# Covering a helical face of an archaeal winged helix-turn-helix regulator with a nanobody

## The covered surface

The binder in this account lies across a mostly helical face of its target, a winged helix-turn-helix transcriptional regulator from Archaea. One end of that face is acidic. The middle is greasy, lined with methionine and alanine and broken by an arginine. Proteins of this family typically bind DNA to control genes.

Target sequence: MATSYKPDETLLLRYLGASPTLRIIDFFLDNPLSDYSKNEIARNLAMSRVTFFKYWKELEKSGALKVTRQIGRATMYQLDRKNEVVKQTIRLDMALARKTMAKAVEEYQKPVAMNPKGR

The binder is a nanobody (VHH), a single antibody domain that makes contact mainly through three loops, CDR1 to CDR3. Residues are numbered sequentially along each chain as shown.

Starting binder sequence: QVQLVESGGGLVQPGGSLRLSCVASGFSIIYRPINWFRQAPGKEREFVAGVFPVDGETYYADSVKGRFTVSRDDAKNTVYLQMNSLKPEDTGVYYCKRGYFDGSGSLWGQGTQVTVSS

Backbone model:
């Protein structure tokens, strides 16, 4: 990892890969009630400006982002939770959660206890 | 700065009750799972209970089913563990954890001690 990304990977990133697009979506899933400028998001993700803006443009085209307000020169954004692609992404994340947690519970009931291992 | 902080632990007699709280800061729990684990002295951490985000479905280790209830309050960014009919074997440090798997960099709270003894 070449950047200061948060250490705990979510299921979306773990199962589908940590593409710049999914990292941006995942950031908003951590912060669904707040809005952010592009600069704030790029900084939080420790993503290069070139990479961030390239993939941000693709997200904008998909309709996944909505503008919430303008503050000076900064445009503030949220994930558009009414957008169908966003809805299905959240549903996928929840489906992964159910399957993964059922598996983790099953693993706990074996002789080997669950603990903070490096996995 | 992200963190989880547990509270509500204490000393209680067998058959008693306690309510634990896990407050998240630096991120929203709305789309994130928060799970409860516990660790008795000299033993490995074990899963206790969890609640899925969004639909709120709960799941429990067999040893606590029917006695413990997990819940979430998204507005307070908090997950709770109501522990009833406590037994001495429930004694341990209770942790909340964000995420579905153990892994390096997993977000854990500092823990709260629960002691069940006469």
């Amino acid at each position: 990892m070449a950047t200061s990304y948060k250490p705990d990977e979510t299921l979306l990133l773990r199962y589908l890969g940590a593409s710049p697009t999914l990292r941006i979506i995942d950031f908003f899933l951590d912060n669904p009630l707040s809005d952010y400028s592009k600069n704030e998001i790029a900084r939080n993700l420790a993503m290069s400006r070139v990479t961030f803006f390239k993939y941000w443009k693709e997200l904008e085209k998909s309709g996944a982002l909505k503008v919430t307000r303008q503050i000076g020169r900064a445009t503030m954004y949220q994930l558009d939770r009414k957008n169908e692609v966003v809805k299905q992404t959240i549903r996928l994340d929840m489906a992964l959660a159910r399957k993964t947690m059922a598996k983790a519970v099953e693993e706990y009931q074996k002789p080997v206890a669950m603990n903070p291992k490096g996995r | 700065q992200v963190q989880l902080v547990e509270s509500g632990g204490g000393l209680v007699q067998p058959g008693g009750s306690l309510r634990l709280s896990c407050v998240a800061s630096g991120f929203s729990i709305i789309y994130r799972p928060i799970n409860w684990f516990r660790q008795a002295p000299g033993k490995e951490r074990e899963f206790v209970a969890g609640v899925f985000p969004v639909d709120g479905e709960t799941y429990y280790a067999d040893s606590v089913k029917g006695r413990f209830t997990v819940s979430r309050d998204d507005a307070k960014n908090t997950v709770y563990l109501q522990m009833n009919s406590l037994k001495p074997e429930d004694t341990g440090v209770y942790y909340c954890k964000r995420g579905y798997f153990d892994g390096s960099g997993s977000l854990w709270g500092q823990g709260t001690q629960v002691t069940v003894s006469s």

Every structure and every binding outcome described here was computed by a model; none was measured in a laboratory.

In the starting model, CDR1 reached the acidic end, where binder R32 formed salt bridges with target D26, D30 and D93. CDR2 lay over target M94, A97 and M101, with binder D55 and E57 both paired to target R98. CDR3 ran alongside, its Y100 against target L11, A97 and T100. Each trial below changed a few residues of the parent sequence, meaning the best design so far.

## CDR1 and CDR2 on the helices

Trial 1 combined N35G, P53S and S104K. Binder N35 had packed against target M101 and P53 against target M94, while S104 only grazed target R119. Predicted binding change for the three substitutions: none to speak of, so the parent sequence stayed. None of the new side chains held a steady contact with the target. Small gains nearby, such as binder P33 against target A97 and F47 against target A104, may have made up for the loss of two modest nonpolar contacts.

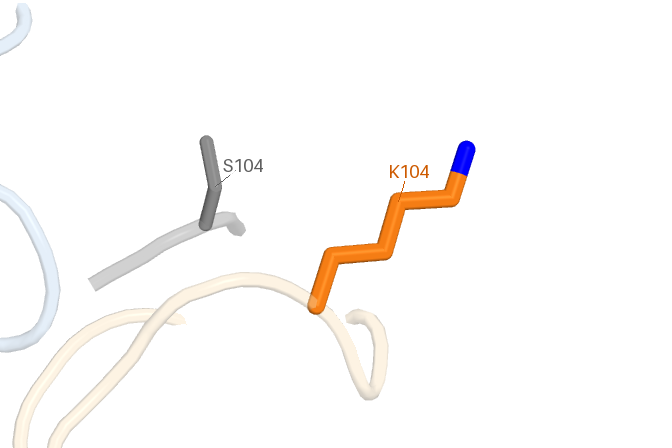
Close-up of S104K, with the old side chain in gray and the new one in orange, the old binder laid onto the new pose; no target residue (blue) is close enough to be drawn. Each close-up shows one of several predicted models, with close polar atoms joined by dashes; the description keeps to bonds found in a majority of the models.

Trial 2 combined G26N, Y31L and F52Y. Binder G26 had little more than brushed target N31. Y31 had packed among target L29, P32, R81 and I90 and hydrogen-bonded to R81, and F52 had covered target A97, R98 and M101. The computed affinity of this variant, set against the parent sequence, came out far behind, and it was dropped. The model gave no trustworthy placement, so new contacts cannot be read. One likely factor is that leucine, being nonpolar, cannot replace the tyrosine's hydrogen bond to target R81.

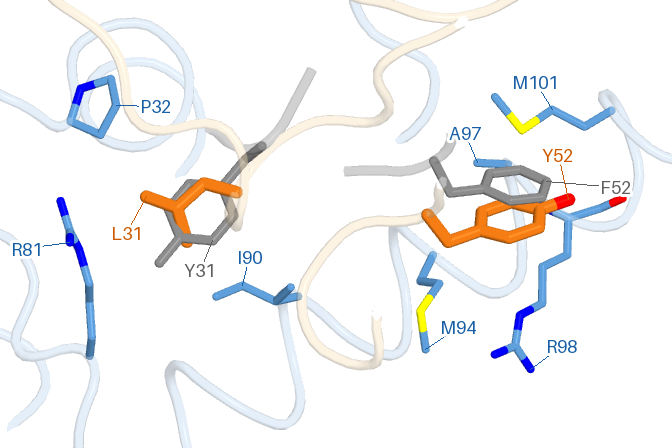
Close-up of F52Y and Y31L, with target residues P32, R81, I90, M94, A97, R98 and M101.

Trial 3 combined I30L, R32M and R98T. Binder I30 had packed on target P32 and L33. R32 had carried the three salt bridges, a hydrogen bond to the backbone of target D26, and packing on target T10 and L29. Binder R98 had come only marginally close to target D30. Modelled binding to the target under these substitutions was severely impaired, and the parent sequence was kept. Again the binder's position was too uncertain to list contacts. Methionine has no charge to offer three aspartates, which probably contributed.

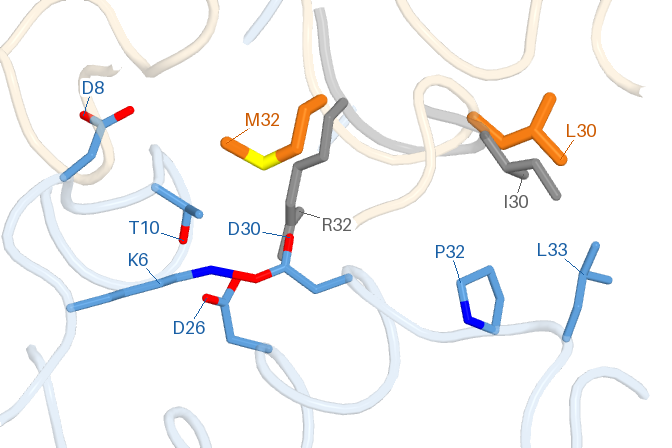
Close-up of R32M and I30L, the variant laid onto the earlier design's pose, with target residues K6, D8, T10, D26, D30, P32 and L33.

## The CDR3 loop and its surroundings

Trial 4 combined Y100G, D102G and G103P. Binder Y100 had packed on target L11, A97 and T100. D102 had sat at the fringe of target P116, K117 and R119, and G103 at the fringe of G118 and R119. Per the model, the trio probably lowered affinity for the target by a wide margin, so it was not carried forward. No dependable pose emerged. The loop lost the bulk of one side chain and the negative charge of another together, a plausible cause, though the trial cannot say which mattered more.

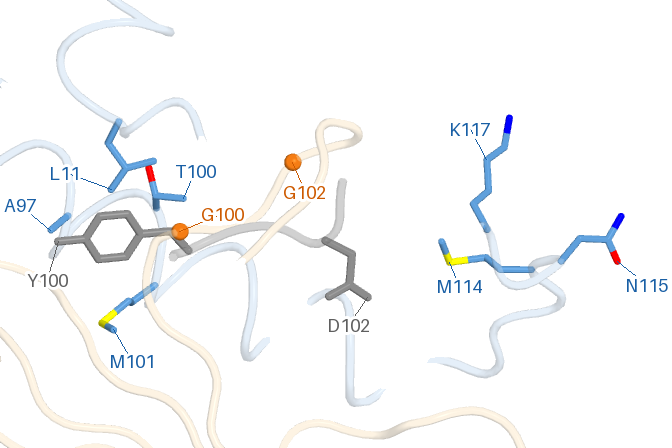
Close-up of Y100G and D102G, with target residues L11, A97, T100, M101, M114, N115 and K117.

Trial 5 combined Y59T, D102F and G103N. Binder Y59 had packed on target M101 and V105, while D102 and G103 had made only the marginal contacts just described. Predicted binding change: a decrease, and the parent sequence stood. The binder shifted. T59 kept M101 but lost V105, F102 found no steady partner, and N103 merely skirted target R14. Elsewhere, binder P53 left target M94 and F101 left target T100. Threonine is much smaller than tyrosine, so it probably covers less of the nonpolar surface.

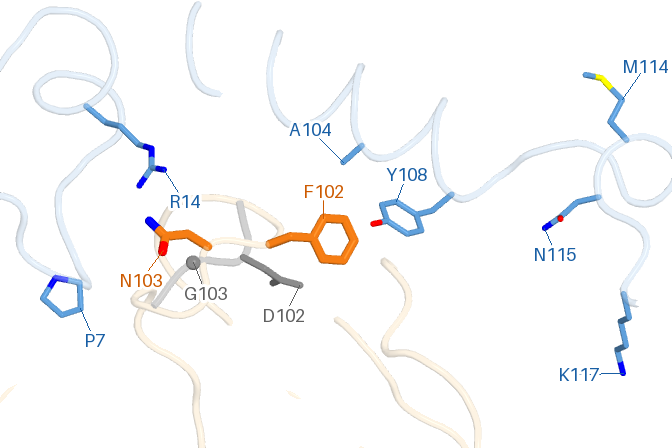
Close-up of D102F and G103N, with target residues P7, R14, A104, Y108, M114, N115 and K117.

Trial 6 combined Y100Q and S104V. Binder Y100 still had its contacts with target L11, A97 and T100, and S104 its faint one with R119. The computed affinity of the pair, set against the parent sequence, came out behind, and neither substitution was kept. In a shifted pose, Q100 held only target T100, and V104 came near target E9 and R14. Nonpolar valine has little to offer two charged residues, which may explain part of the loss.

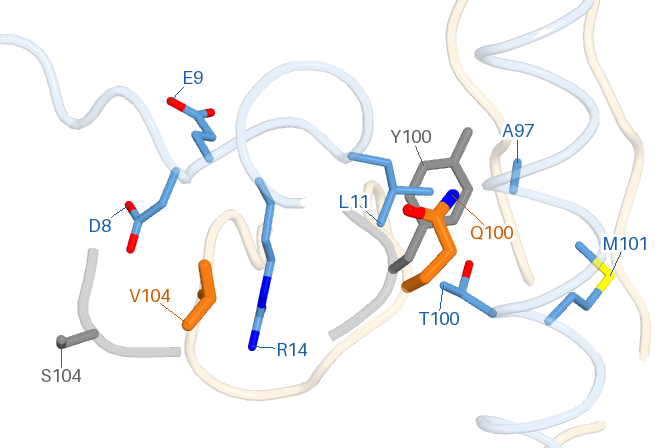
Close-up of Y100Q and S104V, with target residues D8, E9, L11, R14, A97, T100 and M101.

Trial 7 combined P33V and G105S. Neither old residue had a steady contact with the target. Modelled binding to the target under this pair was improved, and the double variant became the new parent sequence. V33 now lightly touched target A97, and S105 lay at the edge of target D8 and E9. The binder also shifted, and its D102 gained a salt bridge with target R14. That pairing of opposite charges may have helped, but the two substitutions were not separated.

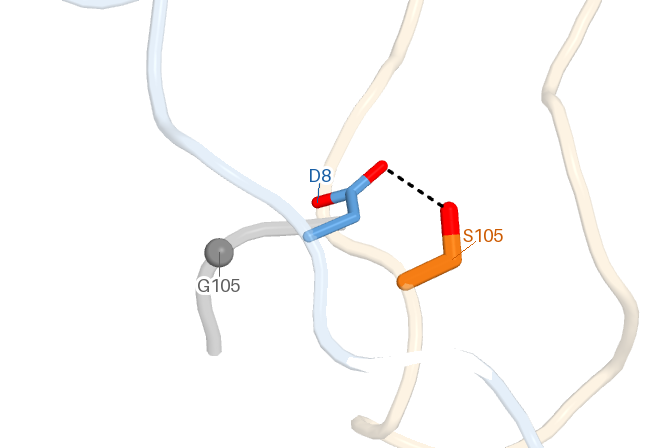
Close-up of G105S, the old binder laid onto the new pose, with target residue D8.

Trial 8 combined D102Q and S104Y. Binder D102 now held its salt bridge with target R14, and S104 had a slight contact with target E9 and R14. Per the model, the pair probably lowered affinity for the target, and the parent sequence was retained. Q102 made no steady contact. Y104 did pack on target E9, T10, L11 and R14, but binder F27 lost its contact with target D30. Glutamine is neutral, and in this background losing the charge pair may have cost more than the new tyrosine packing returned.

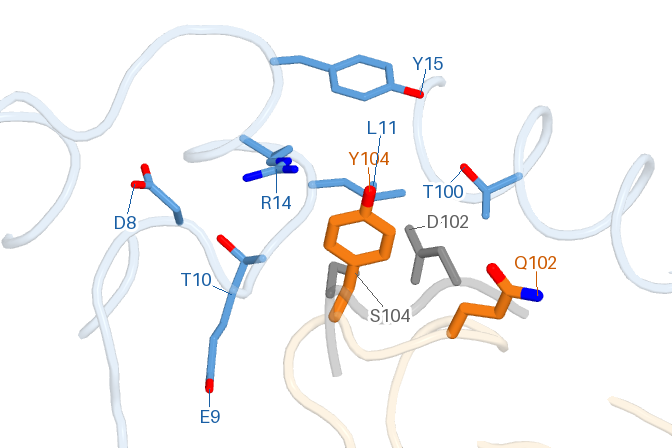
Close-up of S104Y and D102Q, with target residues D8, E9, T10, L11, R14, Y15 and T100.

## From the acidic end to the base of CDR3

Trial 9 combined F27H, S28K and F101K. Binder F27 had packed on target D30. S28 had shared a backbone-to-backbone hydrogen bond with D30 and packed on target P32. F101 had lain against target A104 and Y108. Predicted binding change: a large decrease, and all three were discarded. The model could not place the variant reliably. Lysine at 101 puts a charge where a nonpolar ring had packed on alanine and tyrosine, a likely part of the problem.

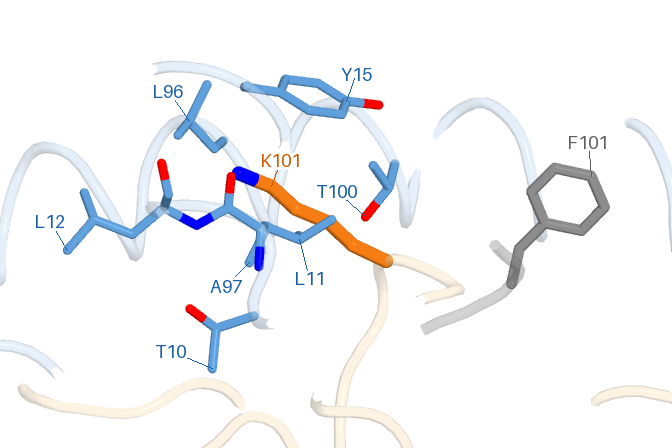
Close-up of F101K, the variant laid onto the earlier design's pose, with target residues T10, L11, L12, Y15, L96, A97 and T100.

Trial 10 combined V33E, D55V and Y59D. Binder V33 had touched target A97 lightly, D55 had formed a salt bridge with target R98, and Y59 had packed on target M101. The computed affinity of the triple variant, set against the parent sequence, came out far behind, so the parent remained. Its pose was not reliable enough to interpret. Valine at 55 cannot pair with the target arginine, which probably hurt, although two new acids arrived with it.

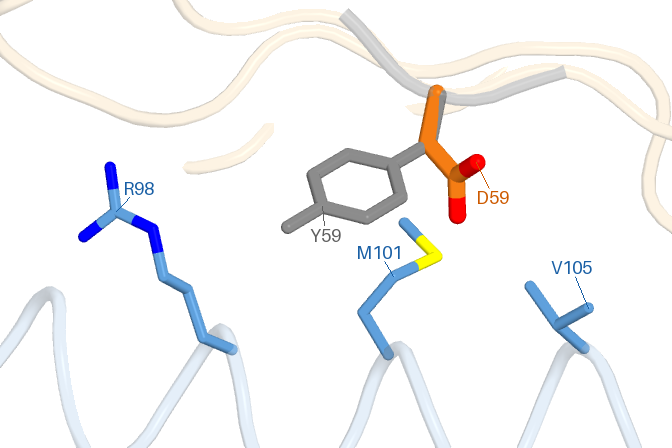
Close-up of Y59D, the variant laid onto the earlier design's pose, with target residues R98, M101 and V105.

Trial 11 combined R32F, S106G and L107V. Binder R32 had kept its three salt bridges, its bond to the backbone of target D26 and its packing on L29. The backbone of S106 had hydrogen-bonded to target D8, which L107 had only skimmed. Modelled binding to the target under these substitutions was heavily impaired, and they were abandoned. The contacts could not be resolved with any confidence. Phenylalanine is uncharged, so it could not answer the aspartates, and this is the most evident chemical loss.

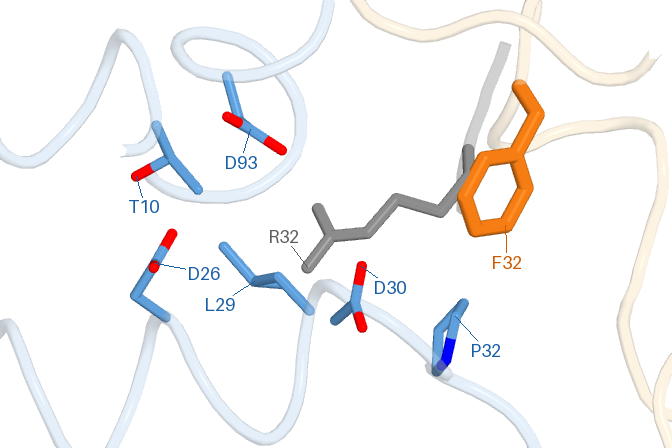
Close-up of R32F, with target residues T10, D26, L29, D30, P32 and D93.

Trial 12 combined V33P, F101D and S105G, the first and last of which restored starting residues. Binder V33 had its light contact with target A97, F101 its packing on target A104 and Y108, and S105 its slight contact with target D8 and E9. Per the model, the trio probably lowered affinity for the target, and the parent sequence was left as it was. In a shifted pose, D101 took over the salt bridge with target R14, while D102 gave it up and hydrogen-bonded to target Y108. P33 still touched A97 lightly, and G105 barely reached D8. The charge pair was thus moved rather than added, while the aromatic packing of F101 was lost, which may account for the drop.

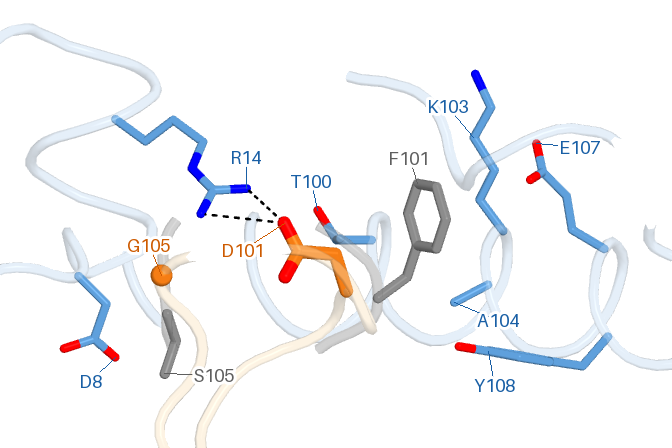
Close-up of F101D and S105G, with target residues D8, R14, T100, K103, A104, E107 and Y108.

Trial 13 combined V33P and V54L. Binder V33 had touched target A97, and V54 had packed on target M94. Predicted binding change: a large decrease, and the pair was rejected. No firm pose was obtained. The contacts do not explain so large a loss, because leucine is nonpolar like valine and only slightly bigger.

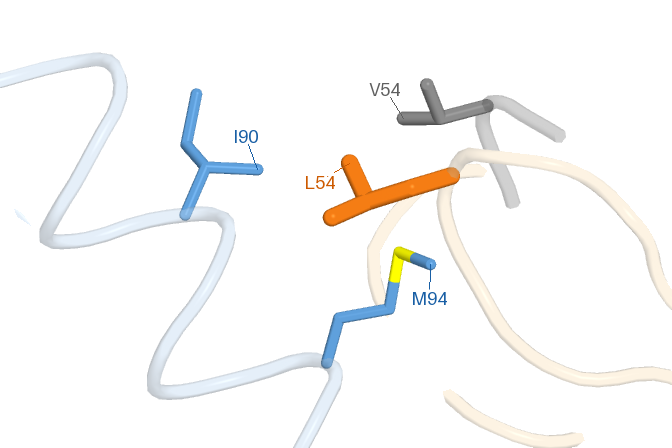
Close-up of V54L, with target residues I90 and M94.

## The methionine patch and the tip of CDR3

Trial 14 combined F52M, Y100S and F101A. Binder F52 had packed on target A97, R98 and M101, Y100 on target A97, and F101 on target A104 and Y108. The computed affinity of the triple variant, set against the parent sequence, came out ahead, and it became the new parent. M52 kept all of the old contacts and added target M94. S100 packed on target L11 and T100. A101 packed on target M101, and its backbone hydrogen-bonded to T100. Binder V33 now packed on target A97 and M101, though F37, F47 and P53 each lost a contact. Nonpolar methionine suits a patch rich in methionine and alanine, but the three substitutions cannot be ranked.

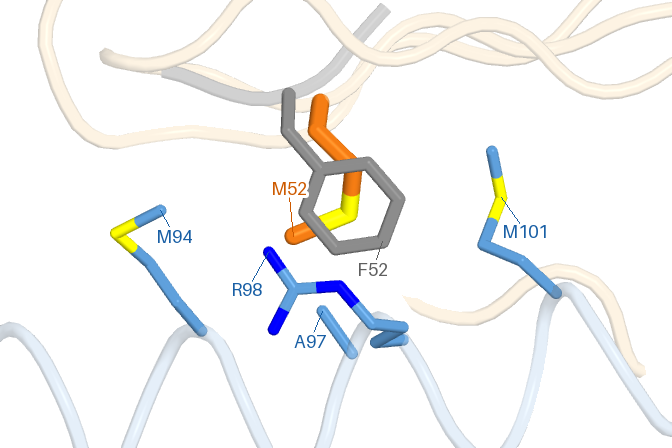
Close-up of F52M, with target residues M94, A97, R98 and M101.

Trial 15 combined F27Y, S28D and S100G. Binder F27 had packed on target D30, S28 had shared its backbone hydrogen bond with D30 and packed on P32, and S100 had packed on target L11 and T100. Modelled binding to the target under these substitutions was preserved, about level with the parent sequence, which therefore stayed. Y27 and D28 kept the contacts of the residues they replaced, while G100 only skimmed L11 and T100. Tyrosine is aromatic like phenylalanine, which may be why position 27 tolerated the swap.

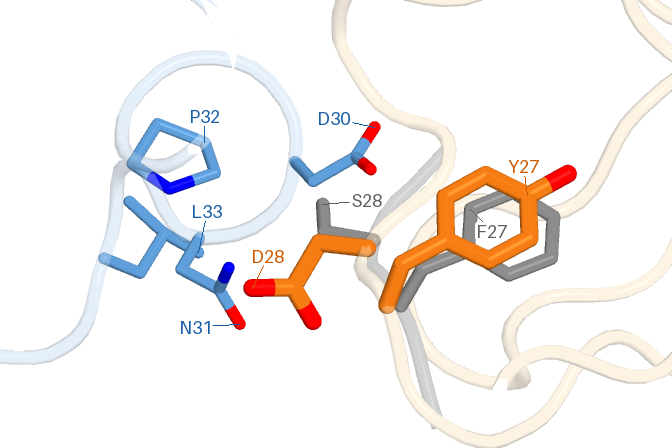
Close-up of S28D and F27Y, with target residues D30, N31, P32 and L33.

Trial 16 combined F27L, R32K and G50I. Binder F27 had its packing on target D30, and R32 its full set of bonds to target D26, D30 and D93. G50 had scarcely met target M101. Per the model, the trio probably lowered affinity for the target by a large margin, and it was not adopted. L27 only grazed D30. K32 kept a salt bridge with D30 alone, and I50 packed on M101 while binder V33 lost both its contacts there and at A97. Lysine carries the same charge as arginine, so the loss of partners may matter more than the sign of the charge.

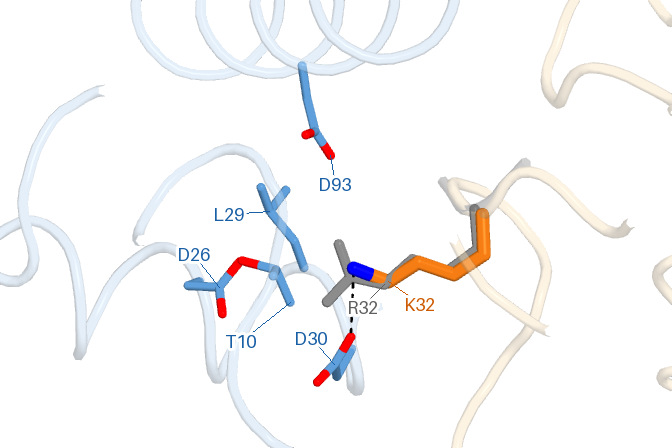
Close-up of R32K, with target residues T10, D26, L29, D30 and D93.

Trial 17 combined G99P, S100L and G103P. Binder S100 had packed on target L11 and T100, and the two glycines had no steady contact. Predicted binding change: an increase, and the triple variant became the parent sequence. The binder shifted, and L100 packed on target E9 and T10, while neither proline made a steady contact. Binder N35 and F47 regained target M101, and F37 regained target Y108. In exchange, A101 lost its contacts with T100 and M101, and D102 its salt bridge with R14. Leucine is larger and less polar than serine and may cover more surface, but the gain belongs to the group.

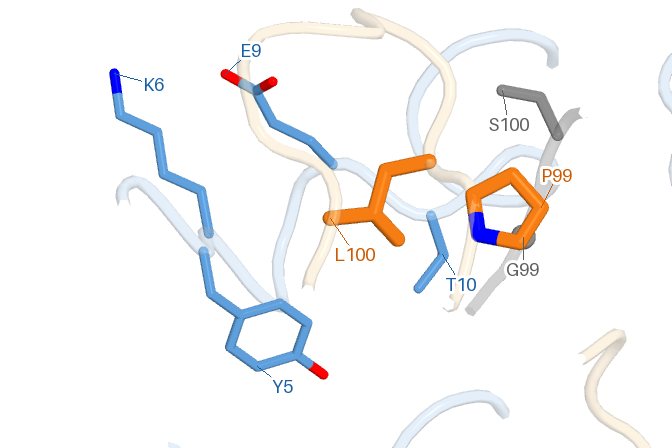
Close-up of S100L and G99P, the old binder laid onto the new pose, with target residues Y5, K6, E9 and T10.

Trial 18 combined P53T, E57Q and L100G. Binder P53 had packed on target M94, E57 had formed a salt bridge with target R98, and L100 had packed on target E9 and T10. The computed affinity of this variant, set against the parent sequence, came out far behind, and the parent was kept. The variant had no settled position in the model. Glutamine is neutral and cannot keep the salt bridge, one probable reason among three changes.

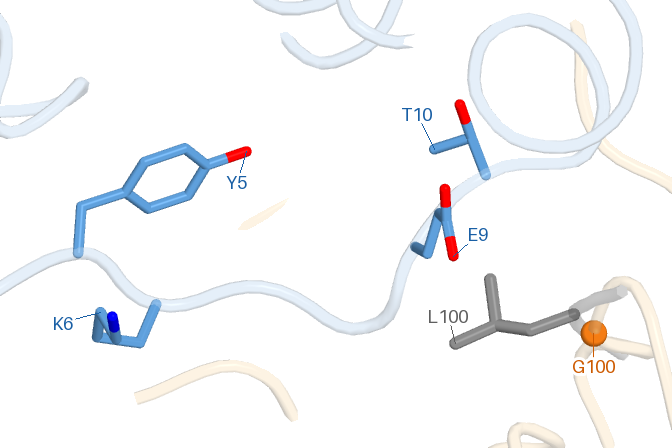
Close-up of L100G, with target residues Y5, K6, E9 and T10.

## The complete interface

The best design overall was the product of trial 17. It carries P33V, F52M, G99P, Y100L, F101A, G103P and G105S relative to the start, and its predicted affinity is far better.

Final binder sequence: QVQLVESGGGLVQPGGSLRLSCVASGFSIIYRVINWFRQAPGKEREFVAGVMPVDGETYYADSVKGRFTVSRDDAKNTVYLQMNSLKPEDTGVYYCKRPLADPSSSLWGQGTQVTVSS

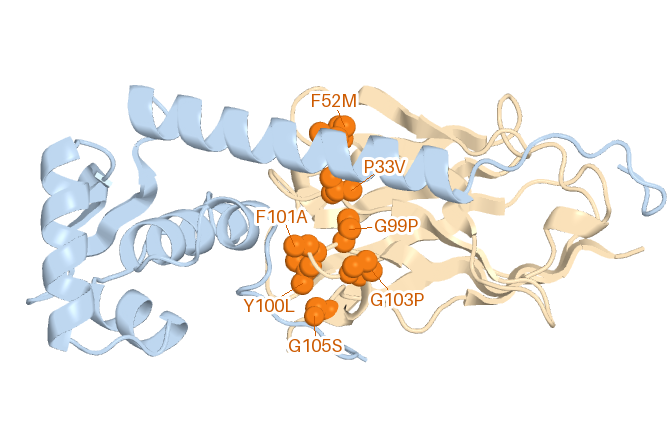
The whole final complex, with the target in pale blue, the binder in pale orange, and the side chains that differ from the start as orange spheres.

## What this target wants from a binder

At the acidic end, the predictions favor arginine at binder position 32, facing target D26, D30 and D93. Methionine, phenylalanine and even lysine there all accompanied large predicted losses, though always alongside other changes. Position 27 appears to favor an aromatic residue: tyrosine held level, while variants with histidine or leucine fell far behind. Y31, which packs on the target and hydrogen-bonds to its R81, is also worth keeping.

Over the middle, the predictions favor nonpolar side chains against target M94, A97 and M101. Methionine at binder position 52 and valine at 33 both arrived in improved groups, and Y59 did better than threonine or aspartate. Binder D55 and E57 both pair with target R98, and neutral replacements appeared only in variants predicted to be much weaker.

CDR3 is more forgiving. Position 100 accepted serine, glycine and leucine in some backgrounds, so its original tyrosine was not essential. At position 101, small alanine fared better than charged lysine or aspartate. The salt bridge between binder D102 and target R14 seems useful but dispensable, since the best design lacks it.

What to avoid, then, is neutralizing the charges that face target D26, D30, D93 and R98, or placing charge on the greasy middle. Because every trial changed several residues together, these remain preferences of the model, each worth testing one substitution at a time.